Side-chain replacements in a minibinder against ribosomal protein uS9

The target was bacterial uS9, a protein of the small ribosomal subunit. The site was a mostly helical patch with flanking loops, where exposed hydrophobic side chains lay among polar and charged ones.

Target sequence: MSDTWIFATGRRKTSVARVMVNSGTGKMTINGKKPEEYFKTINQLVLIREPLEVTDNLDKYDFKIRVRGGGLSGQAGAIRHGIARAIAEIDPDSRLALRKGGFLTRDARMVERKKPGKPKARKSFQFSKR

Starting binder, 89 residues: GPSRAEIYRRYRDSAYALFRLLEELAQGRGPSREEIRRAAREFLRRMAEARSNRRLSPQVREDGTVALRQLREVAGDIAEDLVDEFERQ

Computed backbone of the complex, before any changes:
């Protein structure tokens, strides 16, 4: 029985997710929290689970995820991408479905016909206590 | 009846539809109260269906806590009775 964690990286805009996966029962943590404690909207939660749902893997693996950068929307996209890459690495039968569904492309705008985004706005001015 | 994949997809699509309306409501632009209630009823119905599937139920229950909180926080004056009824079931 394998107890080795497989690593994959997911990316969306400036967000980066490091995804670790092992055999399990569907448990997931994001930066040490449960997904429902980390994300505040149902849409972000269903988005990160899509690669698992389309491959019938909702209850087969455990995930430990570290994500940084960007806002929560970009982070959800990065996590989705990282989960898809992790599953494609460990389950060859799922890889075709993930590729055809566009889950392995880190920039979903390539799939949905993008409009030019607004130029990146200036970041907020720095935090006085940092 | 519908497959597990169809059950989850209907639930997911109903969540996306409701969430879009809640974003518009929070921005002060308007879906009507009737539109919000209709989308909320549909979402809650699809969530109940997904919860009845053994393979889907754990994930749908966990995510559902966020969905119900979101619905109360953004549209409680419109749909709290629907959420209350759902939670009694």
């Amino acid at each position: 029985m394998s107890d080795t964690w497989i690593f994959a990286t997911g990316r969306r805009k400036t967000s980066v997710a490091r995804v670790m996966v092992n055999s399990g029962t569907g448990k997931m943590t994001i930066n040490g929290k449960k997904p429902e404690e980390y994300f505040k909207t149902i849409n972000q939660l269903v988005l990160i689970r899509e690669p698992l749902e389309v491959t019938d893997n909702l209850d087969k693996y455990d995930f430990k995820i570290r994500v940084r950068g960007g806002g929560l929307s970009g982070q959800a996209g990065a996590i989705r991408h990282g989960i898809a890459r992790a599953i494609a690495e460990i389950d060859p039968d799922s890889r075709l479905a993930l590729r055809k569904g566009g889950f392995l492309t880190r920039d979903a705008r390539m799939v949905e016909r993008k409009k030019p985004g607004k130029p990146k706005a200036r970041k907020s001015f720095q935090f006085s206590k940092r | 009846g519908p497959s597990r994949a169809e059950i989850y997809r209907r639930y997911r699509d109903s969540a996306y539809a409701l969430f879009r309306l809640l974003e518009e409501l929070a921005q002060g632009r308007g879906p009507s109260r009737e539109e919000i209630r209709r989308a909320a009823r549909e979402f809650l119905r699809r969530m109940a269906e997904a919860r009845s599937n053994r393979r889907l139920s754990p994930q749908v229950r966990e995510d559902g806590t966020v969905a119900l909180r979101q619905l109360r926080e953004v549209a409680g004056d419109i749909a709290e009775d629907l959420v209350d009824e759902f939670e009694r079931q």

The binder's first helix ran along target Ile42, Asn43, Val46, Glu50 and Glu53, while its third helix covered target Thr41, Leu45, Arg49 and Leu58. All structures and binding effects here were computed, with nothing measured. Each design was made from the best one so far, called the baseline, and replaced residues are always the binder's.

1. The first design had asparagine in place of Phe19 (helix 1), with aspartate in place of Gln59 and tyrosine in place of Gln70 (helix 3). Phe19 had rested on target Thr41 and Asn43, and the glutamines had hydrogen-bonded to the target backbone at Leu58 and Ile42, respectively. With these replacements, the binder's predicted hold was essentially unchanged, and the baseline stayed. The pose shifted: Asn19 met target Ile42, binder Asp59 bonded to the backbone of target Met28, and Tyr70 found no lasting partner. Gains and losses may have cancelled.

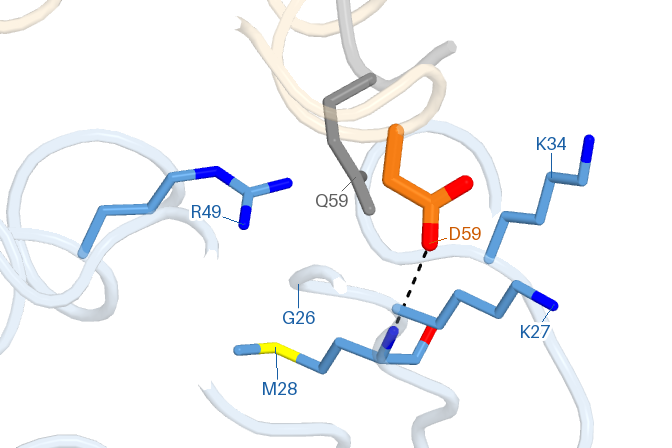
Aspartate (orange) in place of Gln59 (gray), with target residues including Met28 and Arg49 in blue and the old binder overlaid on the new pose. Here and below, any dashes link polar atoms that lie close in one sampled model; the text counts only contacts that most of the models share.

2. Next came asparagine in place of Arg12 (helix 1), with methionine in place of Asp63 and serine in place of Val66 (helix 3). Arg12 and Asp63 had formed salt bridges with target Glu50 and Arg49, and Val66 had nestled among target Glu36, Lys40, Thr41 and Leu45. Predicted binding trailed far behind the baseline's. No reliable pose emerged. Removing charge pairs and a hydrophobic contact together was probably too much, though the blame could not be divided.

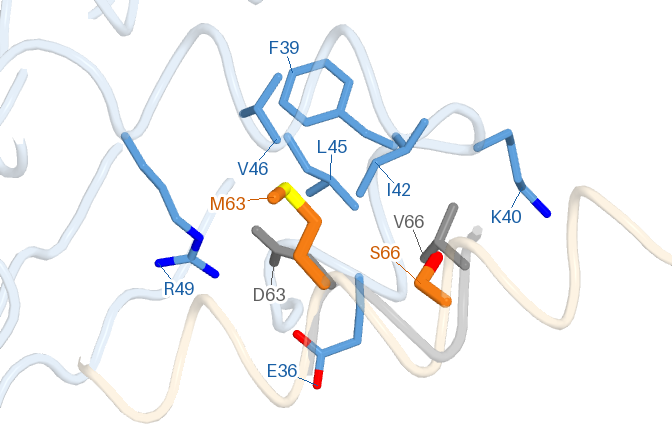
Methionine in place of Asp63 and serine in place of Val66, overlaid on the earlier pose near target Glu36, Leu45 and Arg49.

3. Histidine went in place of Phe43, a helix 2 residue with no consistent target contact. Judged against the baseline, this variant's modelled hold was firmer, and it became the new baseline. His43 only grazed target Ile42, while binder Arg12 gained a salt bridge to target Glu53. The benefit may have been indirect, through a small adjustment of the helices.

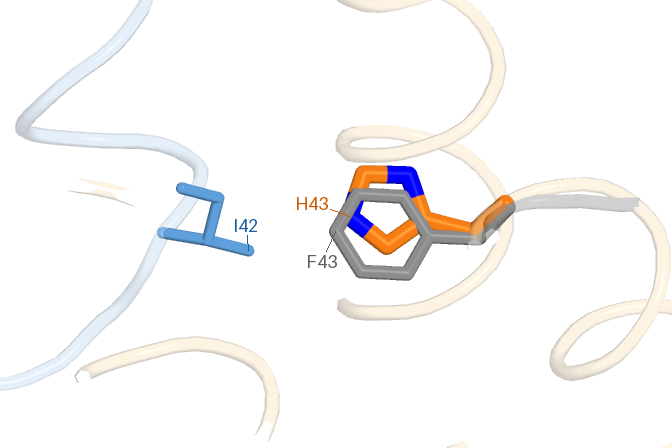
Histidine in place of Phe43 near target Ile42, with the old binder overlaid on the new pose.

4. Lysine went in place of Arg69, which had brushed target Glu36 from helix 3. With this replacement, the computed hold stayed about the same, and the baseline was kept. Lys69 made no persistent contact, suggesting that the choice between these positive side chains mattered little at the rim.

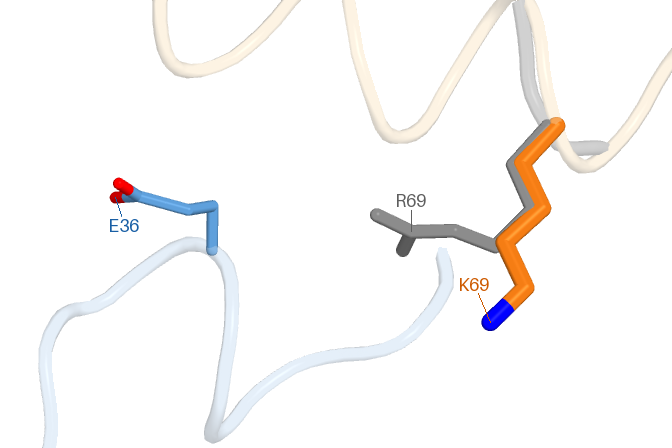
Lysine in place of Arg69, with target Glu36.

5. This design combined arginine in place of Ala17 (helix 1), leucine in place of Met47 (helix 2) and isoleucine in place of Val66. Only Val66 had engaged the target steadily, around Thr41 and Leu45. Expected binding fell far short of the baseline's. The complex could not be placed with confidence. Crowding at position 66 or disturbed packing within the binder might have contributed.

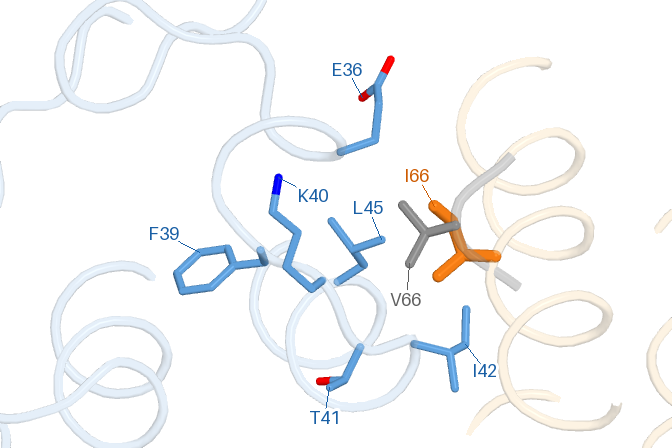
Isoleucine in place of Val66, with target Glu36, Lys40, Thr41 and Leu45.

6. Leucine went in place of Tyr11, valine in place of Ala15 and serine in place of Gln59. On helix 1, Tyr11 had touched target Val46, and Ala15 target Ile42 and Val46; Gln59 had met target Arg49 and Leu58. Judged against the baseline, the predicted hold was much looser. There was no dependable pose to inspect. Valine may have been too bulky for the alanine's space, but it was never tested alone.

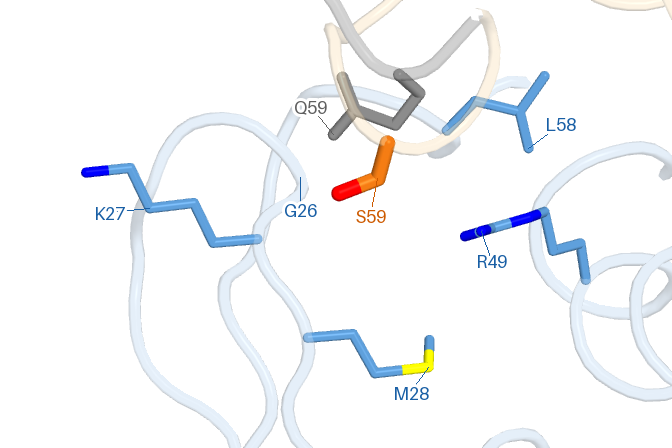
Serine in place of Gln59, with target Met28, Arg49 and Leu58.

7. Glutamate went in place of Gln70, which had leaned on target Thr41 and hydrogen-bonded to the backbone of target Ile42. With this replacement, the modelled hold loosened sharply. Glu70 retained those contacts, so they did not explain the loss. Possibly a negative charge was costly to bury there, or the amide's ability to donate hydrogen bonds mattered.

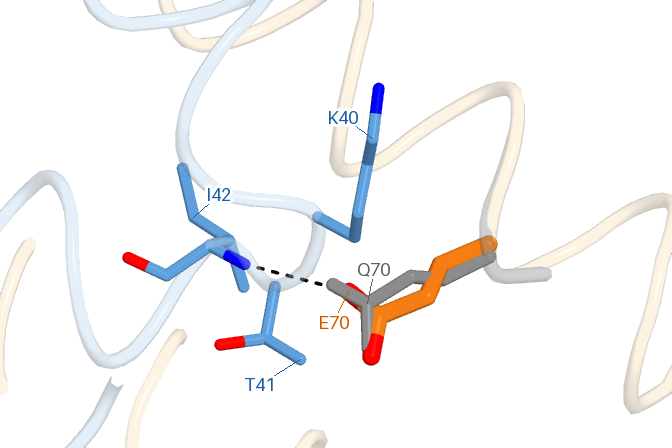
Glutamate in place of Gln70, with target Lys40, Thr41 and Ile42.

8. This design had histidine in place of Phe19, isoleucine in place of Gln59 and arginine in place of Glu80. Phe19 had covered target Thr41 and Asn43, Gln59 had met target Arg49 and the Leu58 backbone, and Glu80 on helix 3 had no regular target partner. Predicted binding surpassed the baseline's, and all three were carried forward. His19 hydrogen-bonded to target Asn43, Ile59 lay against target Arg49 and Leu58, and Arg80 stayed out of the interface. Binder Arg69 also bonded to the backbone of target Glu36. A polar match at 19 and a hydrophobic one at 59 plausibly helped, though this design could not separate them.

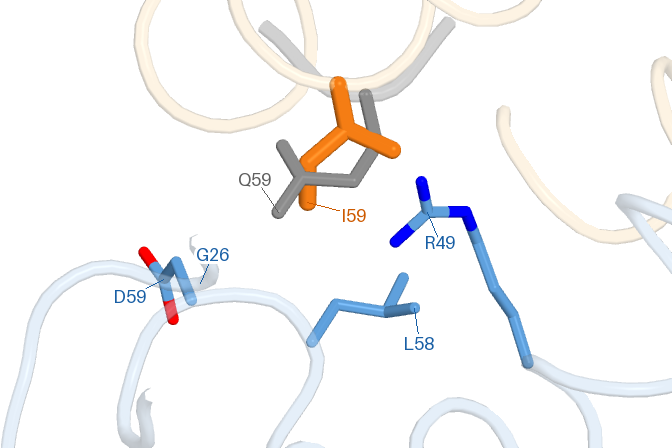
Isoleucine in place of Gln59, with target Arg49 and Leu58.

9. Leucine went in place of His19, the hydrogen-bond partner of target Asn43. Judged against the baseline, the computed hold was far looser. Leu19 still touched that asparagine but could not bond to it, and other contacts lapsed, including binder Ala15 with target Val46. Nonpolar contact alone was apparently a poor substitute.

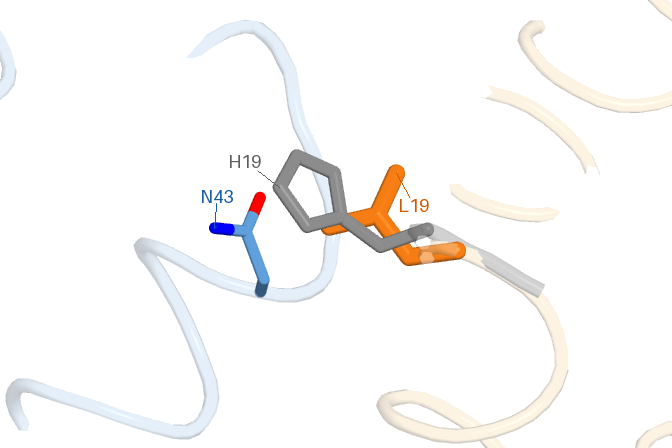
Leucine in place of His19, with target Asn43.

10. Arginine went in place of Tyr16, glutamine in place of Ile59 and isoleucine in place of Val60. Tyr16 on helix 1 had spanned target Asn43, Val46 and Glu50, hydrogen-bonding to the last. Ile59 had touched target Arg49 and Leu58, while its neighbor Val60 had no stable target contact. With these replacements, the predicted hold loosened. Arg16 kept only a salt bridge to target Glu50, Gln59 regained its backbone bond to target Leu58, and Ile60 remained uninvolved. The polar gains probably did not repay the lost packing.

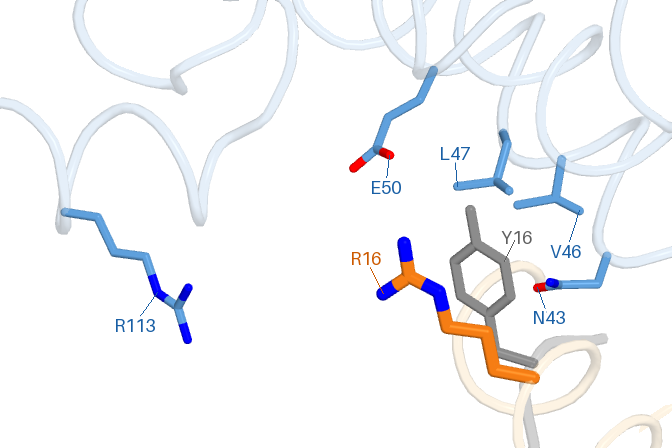
Arginine in place of Tyr16, with target Asn43, Val46 and Glu50.

11. Arginine was tried in place of His19, which had sat against target Asn43 and bonded to it. Modelled binding trailed the baseline's by a wide margin. No trustworthy pose was found. Arginine can also donate hydrogen bonds, so histidine's compact shape or usual neutrality may have mattered too.

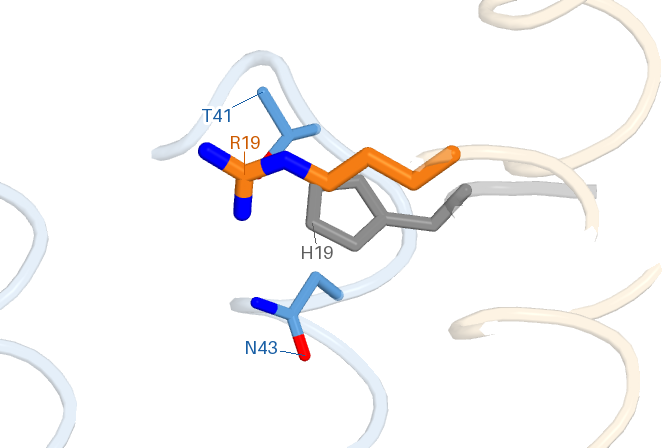
Arginine in place of His19, with target Thr41 and Asn43.

12. Histidine went in place of Tyr8, which had lain against target Glu53 and Leu58 from helix 1. Judged against the baseline, the expected hold was much looser. The binder's placement became uncertain. A smaller, more polar ring may have covered the target leucine less well.

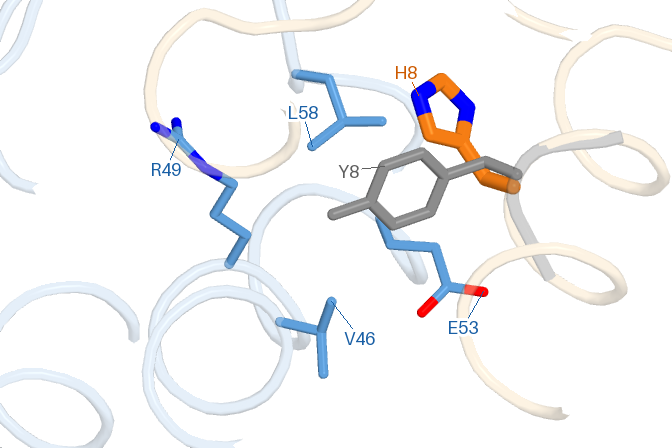
Histidine in place of Tyr8, overlaid on the earlier pose near target Glu53 and Leu58.

13. Aspartate went in place of Gln70, the partner of target Thr41 and the Ile42 backbone. With this replacement, the computed hold loosened greatly. No convincing pose remained. Both acids had now fared badly here, which pointed to charge or loss of the amide more than to length alone.

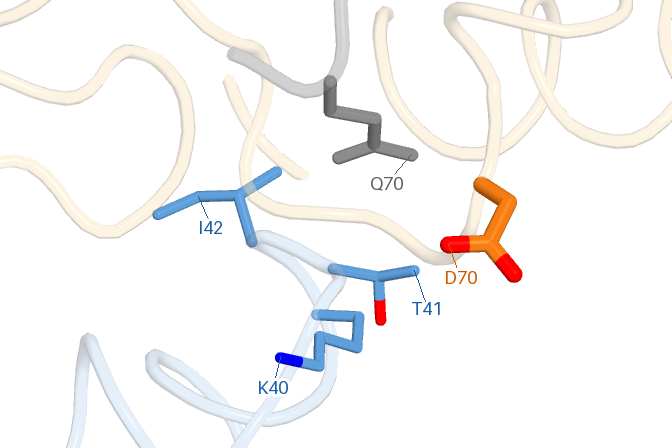
Aspartate in place of Gln70, overlaid on the earlier pose near target Thr41 and Ile42.

14. Valine went in place of Thr65, a helix 3 residue in glancing contact with target Glu36. Predicted binding exceeded the baseline's, and this design took over. Val65 had no sustained target contact, but binder Asp63 now packed against target Arg49, while binder Arg69 lost its bond to target Glu36. The contacts gave no clear explanation; swapping a hydroxyl for a methyl may have helped the helix settle.

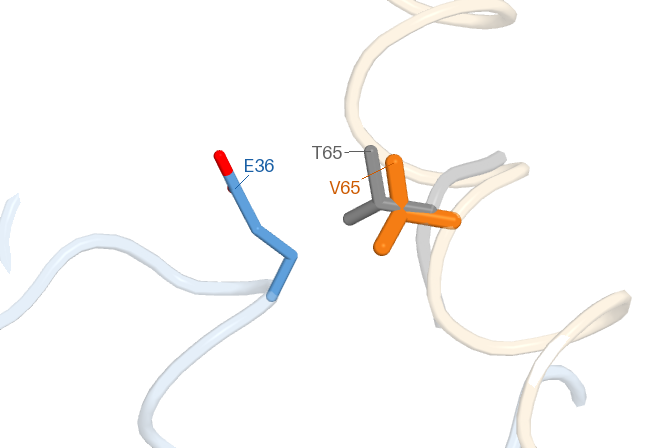
Valine in place of Thr65, with target Glu36.

15. Glycine went in place of Asp63, which had touched target Leu45 and paired with target Arg49, close to the like charge of target Glu36. Judged against the baseline, the modelled hold was looser. Gly63 only skimmed target Ile42 and Leu45. Binder Glu62 picked up a salt bridge to target Arg49, apparently without making up the loss, and glycine may also have destabilized the helix.

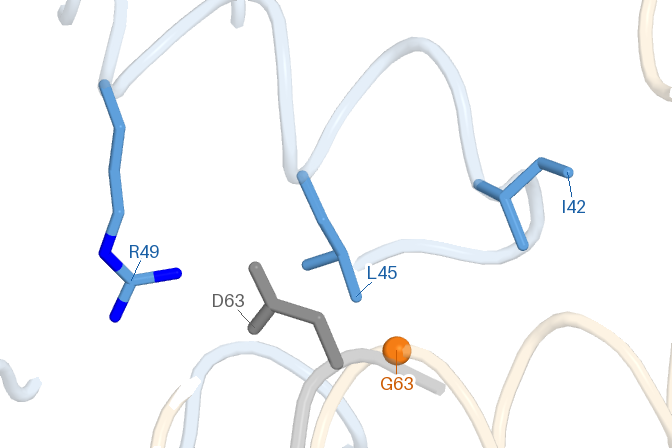
Glycine in place of Asp63, with target Ile42, Leu45 and Arg49.

16. This design had arginine in place of Tyr16, phenylalanine in place of His19 and glutamate in place of Asp63. Besides packing, the old residues had made polar links to target Glu50, Asn43 and Arg49, respectively. With these replacements, the predicted hold slackened. Arg16 and Glu63 formed salt bridges to target Glu50 and Arg49, and Phe19 lay on target Ile42. Neither 16 nor 19 still reached target Asn43, a plausible cost, though no replacement was isolated.

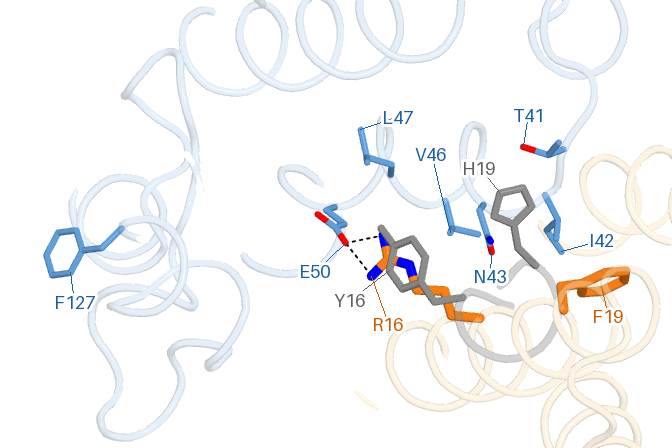
Arginine in place of Tyr16 and phenylalanine in place of His19, with target Ile42, Asn43, Val46 and Glu50.

17. Isoleucine alone went in place of Val66, which had fitted among target Glu36, Lys40, Thr41 and Leu45. Computed binding lagged behind the baseline's. Ile66 lost contact with target Lys40 and kept the rest, suggesting that the extra carbon fitted this hollow less well.

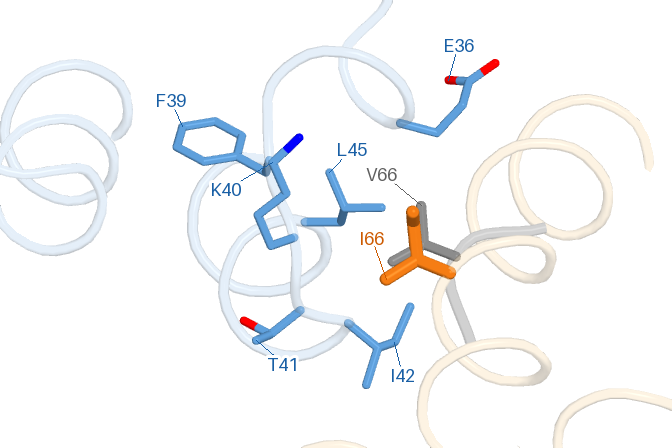
Isoleucine in place of Val66, among target Glu36, Lys40, Thr41 and Leu45.

18. Leucine went in place of Asp13, a helix 1 residue without a lasting target contact. Judged against the baseline, the predicted hold was far looser. The pose was unresolved, and no direct contact explained the loss. The aspartate may have supported the binder's own structure or charge balance.

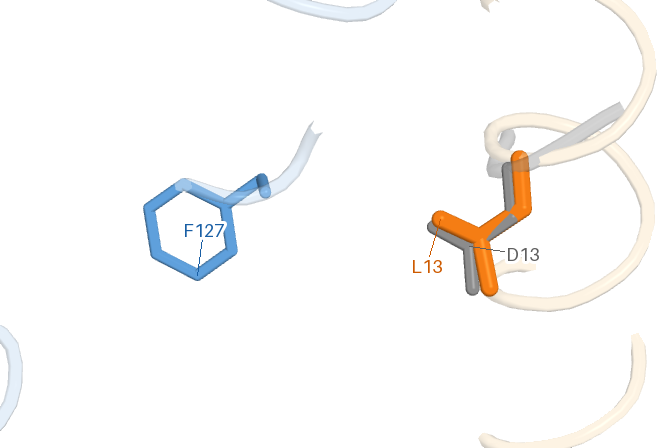
Leucine in place of Asp13, overlaid on the earlier pose with target Phe127.

The best design overall was number 14, with predicted binding far better than the start's and a confidently modelled interface. It carried histidine in place of both Phe19 and Phe43, isoleucine in place of Gln59, valine in place of Thr65 and arginine in place of Glu80.

Final sequence: GPSRAEIYRRYRDSAYALHRLLEELAQGRGPSREEIRRAAREHLRRMAEARSNRRLSPIVREDGVVALRQLREVAGDIARDLVDEFERQ

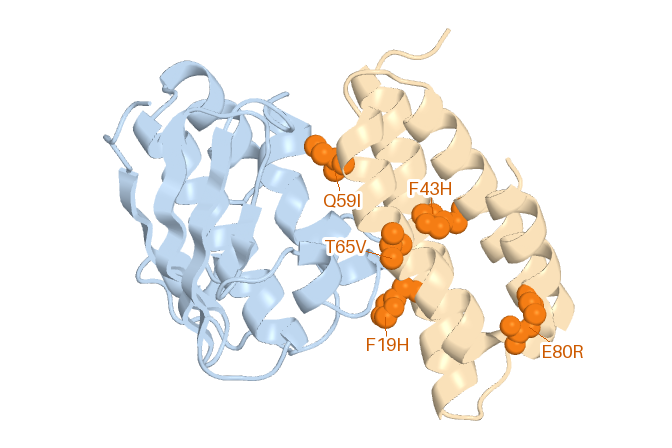
The final complex, with the target in pale blue, the binder in pale orange and side chains that differ from the start as orange spheres.

For this target, the predictions favored close packing by two helices, supported by well-placed polar groups. On binder helix 1, that meant Tyr8 over target Glu53 and Leu58, Arg12 paired with target Glu53, and Tyr16 across target Asn43, Val46 and Glu50. Small Ala15 faced target Ile42 and Val46, and His19 offered a compact hydrogen-bonding ring to target Asn43. On helix 3, they favored hydrophobic Ile59 by target Leu58, acidic Asp63 at target Arg49, Val66 against target Thr41 and Leu45, and the neutral amide of Gln70 at the target Ile42 backbone. The evidence for binder positions 12, 15, 16 and 59 came only from combined replacements, so it was less certain.

The predictions disfavored acids at binder position 70, leucine or arginine at 19, histidine at 8, glycine at 63 and isoleucine at 66. Positions with little or no target contact also counted: His43 and Val65 each improved predicted binding, while leucine at 13 greatly weakened it.